# Nanobody mutations against a DUF3553 domain-containing protein

The target was a DUF3553 domain-containing protein from a Deltaproteobacteria bacterium.

Target sequence: MKRRPSGTWAPLPPPRYQAWEEASRGADLSQPLPYRPGDSYQVGQVIEHPRFGVGIVQGRKGHVLYVVFPDDTRRLVTGREK

Starting nanobody, numbered sequentially along the chain: EVQLVESGGGLVQAGGSLRLSCAASGFISSKDLFTWYRQAPGKEREWVAAIAPGDITSYADSVKGRFTISRDNSKNTVYLQMNSLKPEDTAVYYCNVRVYRSGLPAESYWGQGTQVTVSS

Backbone model:
Amino acid sequence: MKRRPSGTWAPLPPPRYQAWEEASRGADLSQPLPYRPGDSYQVGQVIEHPRFGVGIVQGRKGHVLYVVFPDDTRRLVTGREK
Amino acid sequence: EVQLVESGGGLVQAGGSLRLSCAASGFISSKDLFTWYRQAPGKEREWVAAIAPGDITSYADSVKGRFTISRDNSKNTVYLQMNSLKPEDTAVYYCNVRVYRSGLPAESYWGQGTQVTVSS
């Protein structure tokens, strides 16, 4: 457990949850998009994966989509622009 | 299977408060997404609020600042605290959960609804 850099002592959150907390702040959860390997997605979109649940699109490089989920950041296949 | 039971609805005067509960039973995981919807007579169902893993919340603009969604994982219960109620909040409120299971499509389960009536 790490100490905060402020003038008070408090535990820092576990590192793996920091990415999820940051990515999901202010996210619009009203209509998560179903993840499909043939579809394309934009950064910031909320998707739902049948295995991993709700995730936030973080980026794309080629046919690889980077998505933050509560438990891990994952690389998923993405399709071409339609 | 998942069963959802809403409670806490009733008649309240404008400006008042109500707290709705959604008790879930069956296979619920920390990945699941809980959502409150509402439907007034003659209108389409409206998304109200959702809570995702890590207690990440999202609200419709019409209720932001007045409603608070929360959950108690030890009781498998999700709450909707409704403050500063207005007659236009009158509706049947439904709880929904999206469940995520390996190898299966995401599925929705719905409660039967609870009536909220706000009088002027």

All structures and binding outcomes described here were computed, and none has been measured.

## Ile56Thr

The predicted binding call for Ile56Thr, in the binder's CDR2, was a large loss relative to the starting design. Ile56 had rested against the target's helical residues Trp20 and Ser24, whereas the threonine variant could not be placed reliably. A shorter, more polar side chain probably covered the tryptophan ring too poorly.

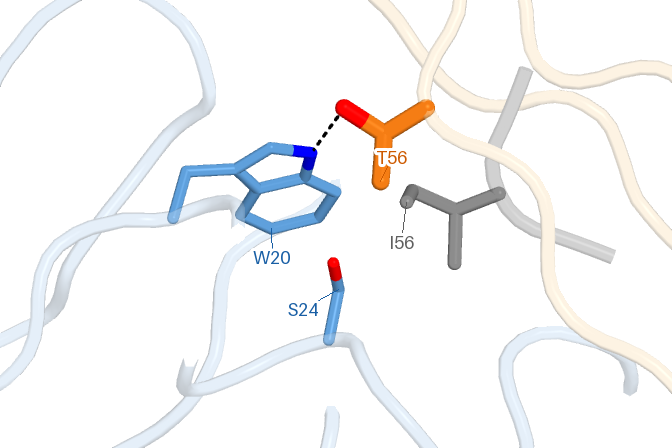
Ile56Thr beside target Trp20 and Ser24, with the old side chain in gray, the new one in orange and target residues in blue. These views use one predicted model apiece and draw its polar contacts as dashes; only those that persist from model to model count as bonds in the text.

## Ile56Leu

Owing to Ile56Leu, the modelled complex strengthened, and this variant replaced the starting design as the current lead. Leucine kept the contacts with target Trp20 and Ser24 and also reached target Leu29. It has the same size and nonpolar character as isoleucine but branches farther from the backbone, which probably let it span the helix and the neighboring loop.

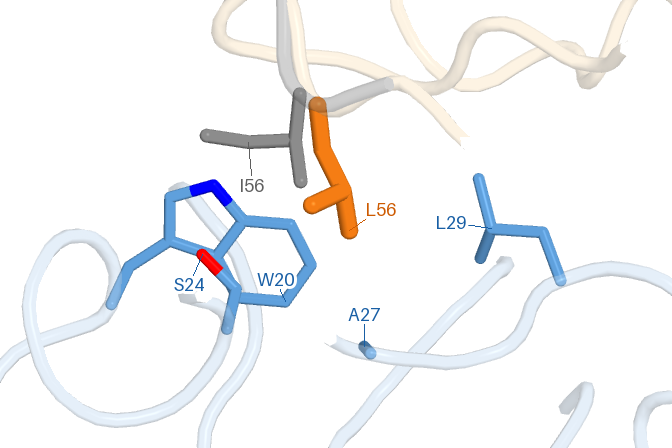
Ile56Leu with target Trp20, Ser24, Ala27 and Leu29.

## Tyr100Gly

Against the target, the Tyr100Gly variant was predicted to perform far worse than the current lead. Tyr100, in the binder's CDR3, had hydrogen-bonded to target Glu48 and lain against Glu48, Pro50 and Gly53. With glycine, no dependable binding arrangement emerged. The mutation removed the ring and the hydroxyl together, so it could not show which mattered more.

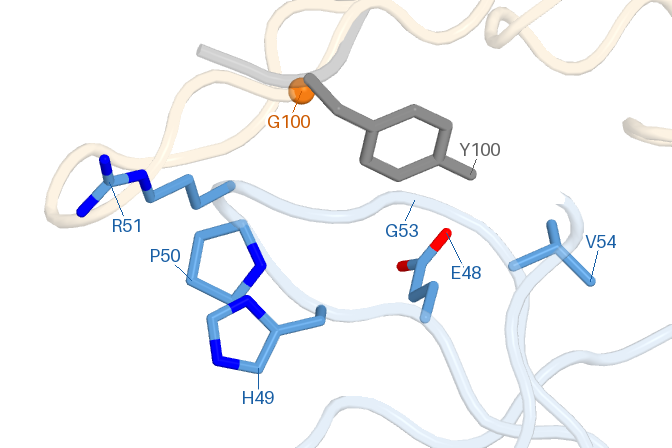
Tyr100Gly laid onto the earlier design's pose, with target Glu48, Pro50 and Gly53.

## Lys31Tyr

In silico, the affinity of the Lys31Tyr variant declined relative to the current lead. Lys31, in the binder's CDR1, had hydrogen-bonded to the backbone of target Arg51. Tyrosine instead leaned against target Asp71 and hydrogen-bonded to it. The new partner apparently did not make up for the backbone bond, which a flexible lysine may be better suited to reach.

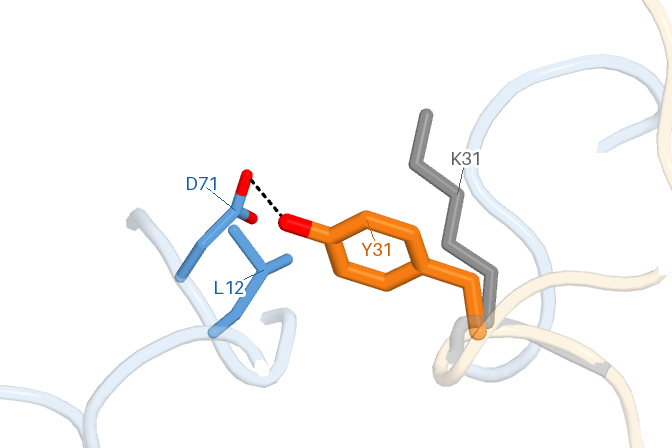
Lys31Tyr with target Leu12 and Asp71, the old binder laid onto the new pose.

## Leu56Tyr

The computed outcome of Leu56Tyr for engagement of the target was a large loss. The binder's leucine had fitted among target Trp20, Ser24 and Leu29, but the tyrosine variant's position on the target was uncertain. An aromatic ring might seem a natural partner for tryptophan, yet this one was probably too long and rigid for the space.

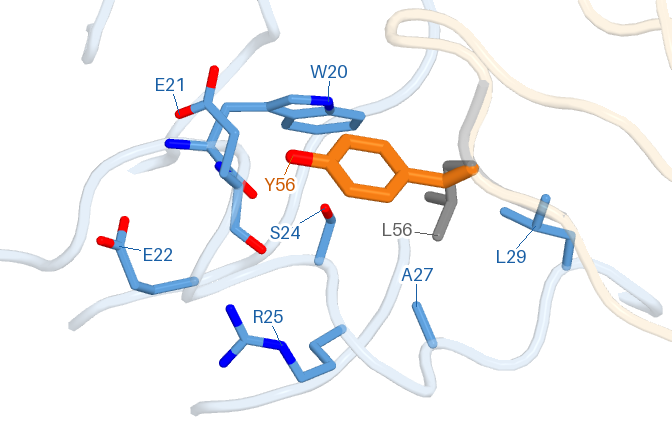
Leu56Tyr laid onto the earlier design's pose, with target Trp20, Ser24, Leu29 and nearby residues.

## Ala50Arg

Given Ala50Arg, the model expected greatly diminished binding. Ala50, in the binder's CDR2, had set its methyl group against target Leu29, and with arginine no convincing complex formed. A long, charged side chain likely had no room where the two proteins approached so closely.

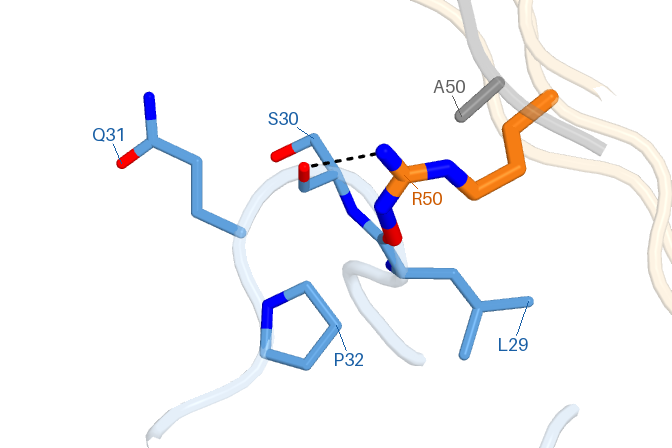
Ala50Arg with target Leu29, Ser30, Gln31 and Pro32.

## Leu56Asp

The predicted call for the binder's Leu56Asp mutation was a heavy loss. Leucine's contacts with target Trp20, Ser24 and Leu29 gave way to an unresolved binding mode. Aspartate branches at the same point as leucine, but burying its charge against tryptophan and leucine would be costly. Together with threonine and tyrosine, it suggested a site that needed a medium-sized aliphatic side chain.

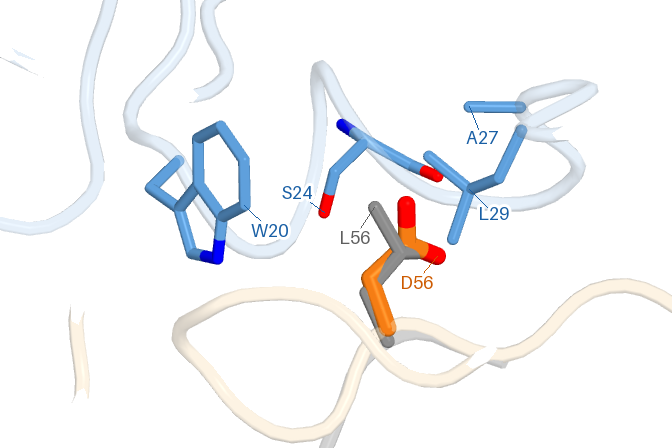
Leu56Asp laid onto the earlier design's pose, with target Trp20, Ser24, Ala27 and Leu29.

## Tyr100Phe

With Tyr100Phe in the binder, the modelled complex weakened sharply. The phenylalanine ring still lay against target Glu48, Pro50 and Gly53, but the hydrogen bond to Glu48 was gone. Because the two side chains differ only by a hydroxyl, this variant pointed to that bond as a major contributor. The ring alone appeared able to preserve the placement but not the predicted affinity.

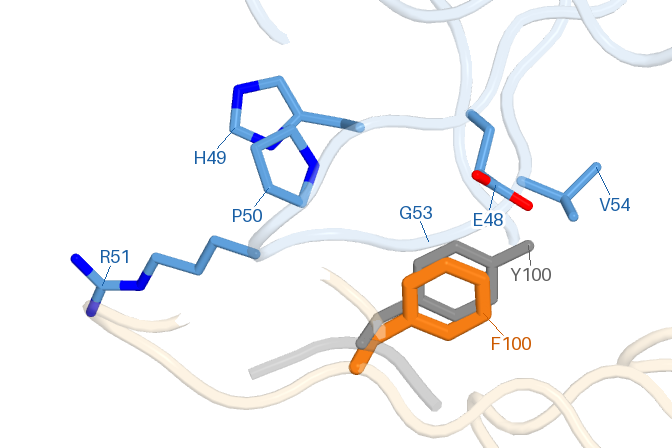
Tyr100Phe with target Glu48, Pro50 and Gly53.

## Ser102Asp

The Ser102Asp variant was predicted to perform worse against the target than the current lead. Ser102, in the binder's CDR3, had touched target Arg51, and aspartate kept that contact while adding a salt bridge. The contacts therefore did not explain the decline. One possibility is that the charge pair repaid too little of the cost of stripping water from both groups.

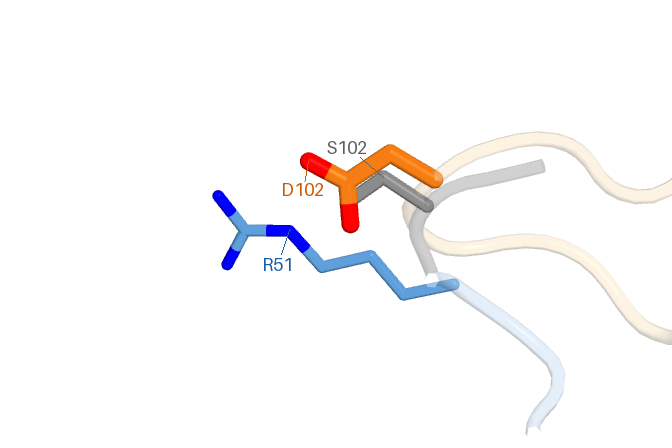
Ser102Asp with target Arg51.

## Leu104Pro

The computed affinity of the Leu104Pro variant was on par with the current lead, and the mutation was not kept. Leu104, in the binder's CDR3, had only grazed target Pro50, while proline sat more fully against it. Neither the closer contact nor the stiffer backbone made an evident difference, suggesting that this position was peripheral.

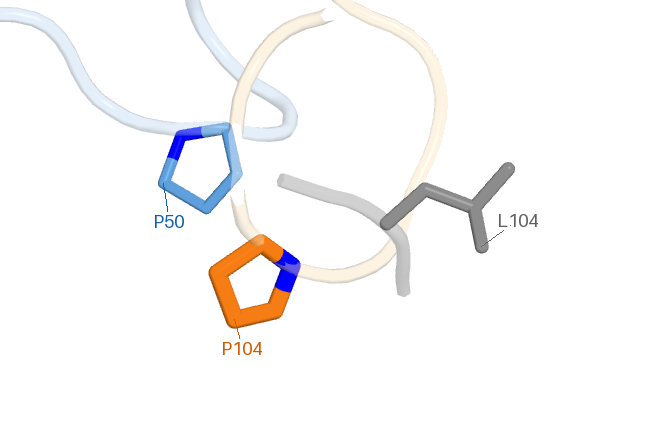
Leu104Pro with target Pro50.

## Ala50Met

For engagement of the target, the predicted outcome of Ala50Met was a large loss. The binder's alanine had met target Leu29 directly, and the methionine variant found no reliable fit. Methionine is uncharged and ordinarily a good partner for leucine. Its sharing arginine's outcome suggested that size was the main constraint at this position.

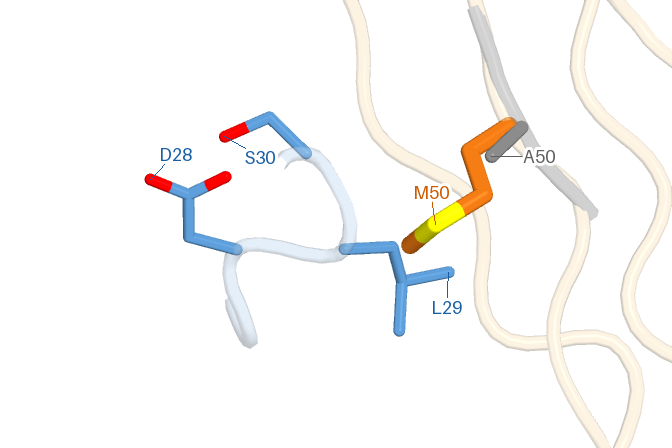
Ala50Met laid onto the earlier design's pose, with target Asp28, Leu29 and Ser30.

## Ser58Ala

Given Ser58Ala, binding was expected to be much weaker. Ser58, in the binder's CDR2, had both touched target Leu29 and hydrogen-bonded to its backbone. Without the hydroxyl, the model could not settle the binder on the target. Alanine is close to serine in size, so the missing bond was the likely cause, even beside so nonpolar a neighbor.

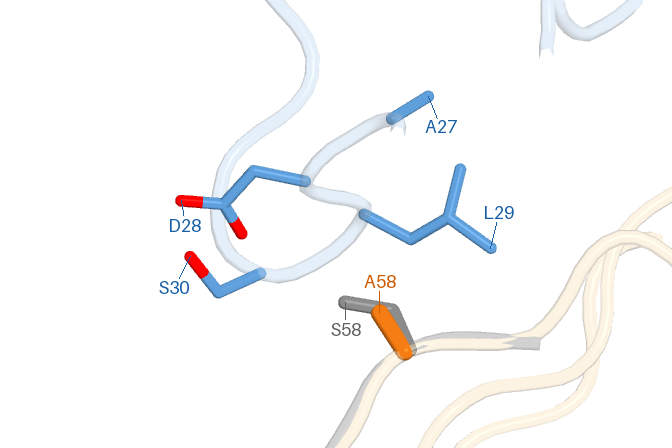
Ser58Ala laid onto the earlier design's pose, with target Ala27, Asp28, Leu29 and Ser30.

## Tyr100Asn

The computed binding call for Tyr100Asn was a steep loss. The binder's tyrosine had bonded to target Glu48 while covering Pro50 and Gly53, and the asparagine variant gave no trustworthy arrangement. Asparagine can donate a hydrogen bond, but it was probably too short to stand in for the hydroxyl and offered no ring to cover that surface.

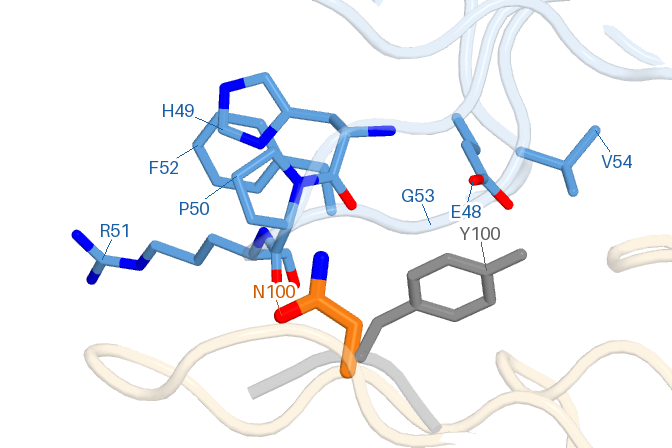
Tyr100Asn laid onto the earlier design's pose, with target Glu48, Pro50 and Gly53.

## Pro53Gly

Owing to Pro53Gly in the binder's CDR2, the predicted complex strengthened, and this variant, which retained Leu56, became the current lead. Proline had pressed against target Pro70, whereas glycine only brushed target Trp20 and Pro70. However, the binder's neighboring Ala52 gained a contact with target Val54. Removing the rigid ring may have let the loop settle more favorably, so that the benefit arose beside the mutation.

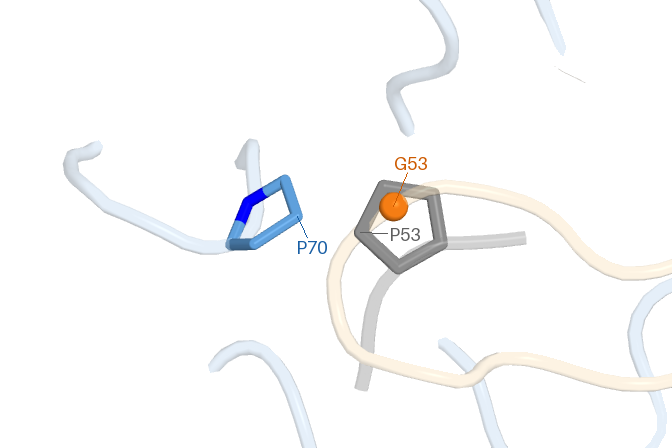
Pro53Gly with target Pro70.

## Tyr100Asp

Against the target, the Tyr100Asp variant was predicted to fare far worse than the current lead. Tyrosine's bond to target Glu48 and its contacts with Pro50 and Gly53 were replaced by an ill-defined binding mode. Aspartate lacked the ring and probably repelled the glutamate. All the substitutions at this binder position were consistent with a need for a donor held at the end of a long, flat side chain.

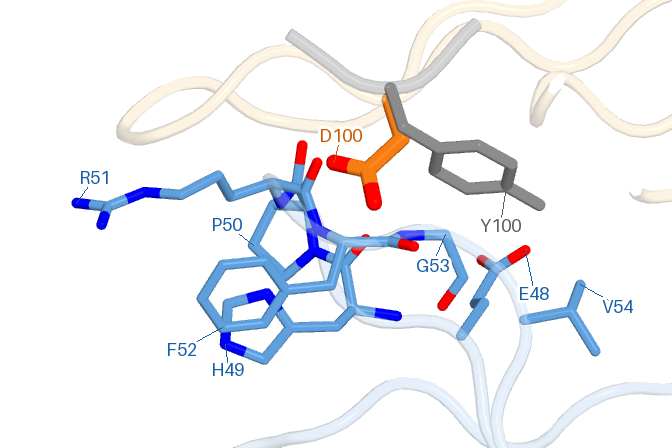
Tyr100Asp laid onto the earlier design's pose, with target Glu48, Pro50 and Gly53.

## Arg98Tyr

In silico, the affinity of the Arg98Tyr variant fell far below that of the current lead. Arg98, in the binder's CDR3, had formed a salt bridge with target Glu48, and the tyrosine variant could not be positioned with confidence. Although tyrosine suited that glutamate from position 100, here it probably could not replace arginine's positive charge and flexible reach.

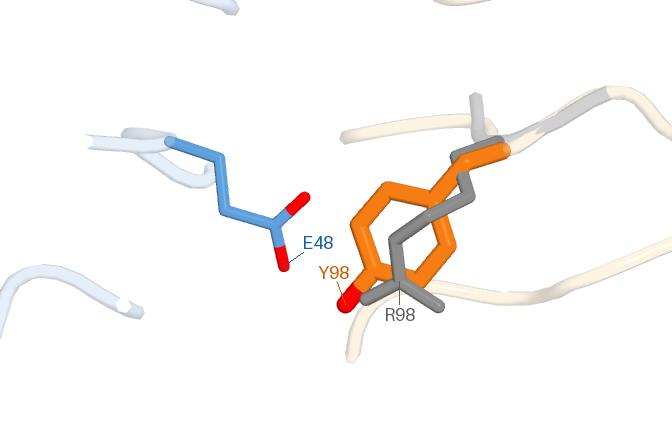
Arg98Tyr laid onto the earlier design's pose, with target Glu48.

## Leu33Val

The modelled outcome of Leu33Val for target engagement was a large loss. Leu33, in the binder's CDR1, had made glancing contact with target Leu29, Pro32 and Val54, and valine retained only a light touch on Val54. The binder's Ala52 also lost its contact with target Val54. Leucine's shape may have supported the surrounding interface more than its own faint contacts implied.

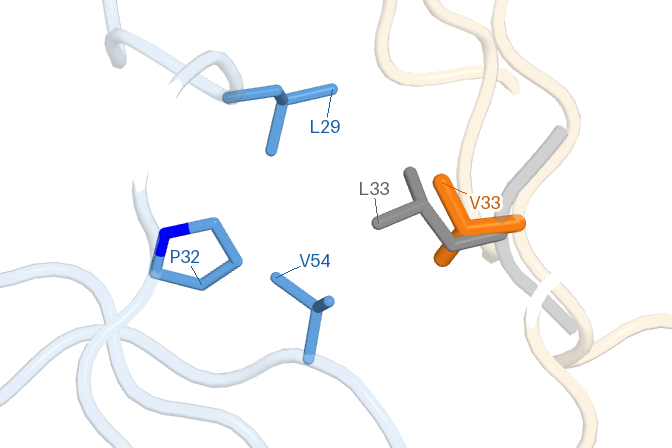
Leu33Val with target Leu29, Pro32 and Val54.

## Thr57Glu

Given Thr57Glu, the model expected markedly diminished binding. Thr57, in the binder's CDR2, had skimmed target Ala27 and Leu29, while glutamate made no lasting contact with the target. The binder's Ala52 also came away from target Leu29. Sitting between Leu56 and Ser58, the mutation may have disturbed how that stretch met the target, though the contacts only partly explained so large an effect.

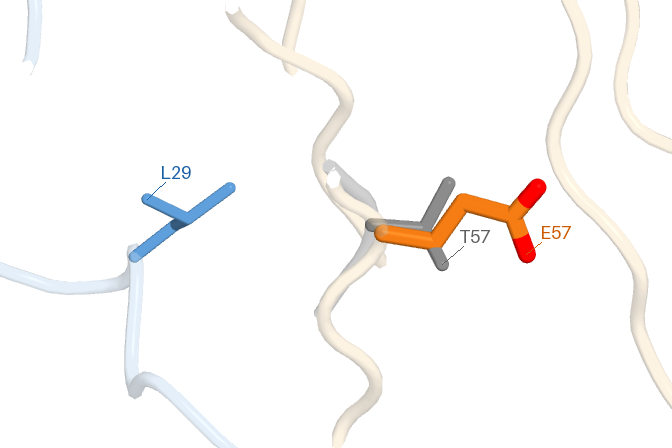
Thr57Glu with target Leu29.

## Leu33Ile

The predicted call for the binder's Leu33Ile mutation was a severe loss. Leucine had lightly touched target Leu29, Pro32 and Val54, but isoleucine yielded no well-supported complex. Since isoleucine matches leucine in size, lost volume could not account for both this result and valine's. Both replacements branch next to the backbone, a shape that this position apparently did not accommodate.

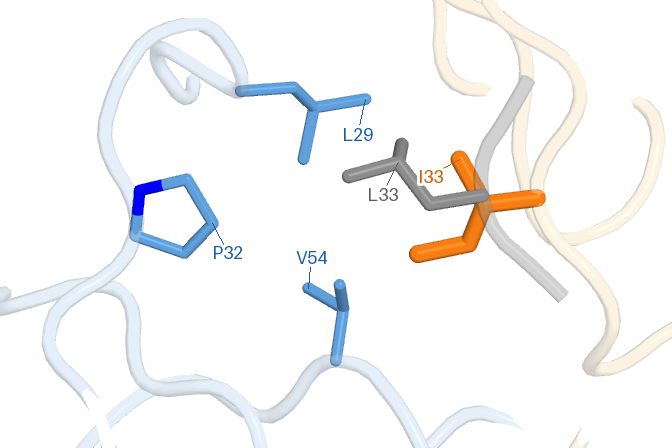
Leu33Ile with target Leu29, Pro32 and Val54.

## The resulting design

The best design carried Ile56Leu and Pro53Gly, both in CDR2. It was predicted to bind far better than the starting nanobody, and its interface was modelled with confidence.

Final sequence: EVQLVESGGGLVQAGGSLRLSCAASGFISSKDLFTWYRQAPGKEREWVAAIAGGDLTSYADSVKGRFTISRDNSKNTVYLQMNSLKPEDTAVYYCNVRVYRSGLPAESYWGQGTQVTVSS

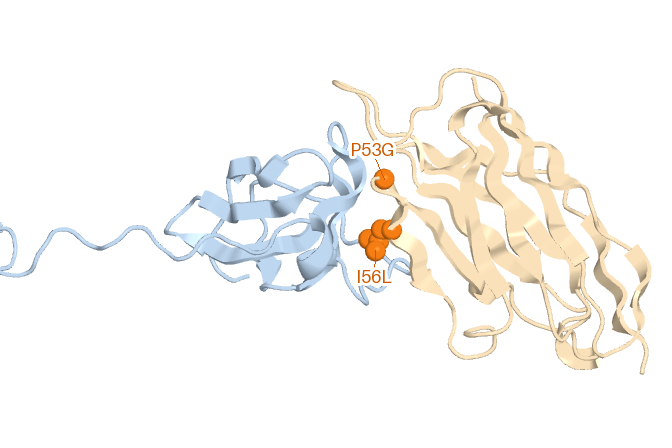
The whole final complex, with the target in pale blue, the binder in pale orange and the Ile56Leu and Pro53Gly positions as orange spheres.

## What the predictions favored

Two regions of the target carried the modelled interface. One centered on target Leu29 and the nearby helix, and was met by the binder's Trp47, Ala50, Ala52, Leu56 and Ser58. Here the predictions favored leucine at binder position 56, spanning target Trp20, Ser24, Ala27 and Leu29, along with a small residue at 50 and a serine hydroxyl at 58 to bond to the target's backbone. Glycine was preferred to proline at binder position 53, and leucine at 33 and threonine at 57 were worth keeping despite their light contacts.

The other region ran from target Glu48 to Val54. The predictions favored meeting Glu48 with both the positive charge of binder Arg98 and the ring-borne hydroxyl of binder Tyr100. Binder Lys31 bonded to the backbone of target Arg51, and binder Arg101 made a backbone-to-backbone bond with target Pro50, although Arg101, like Trp47 and Ala52, was never mutated. Binder position 104 tolerated either leucine or proline.

The predictions disfavored bulk at binder position 50, polar or aromatic residues at 56, valine or isoleucine at 33, tyrosine at 31 or 98, acids at 57 or 102, and loss of the hydroxyl at 58 or 100. An added contact, even a salt bridge, did not ensure a predicted gain. What they favored was a close nonpolar fit around target Leu29, with the bonds to the target's backbone and Glu48 left intact.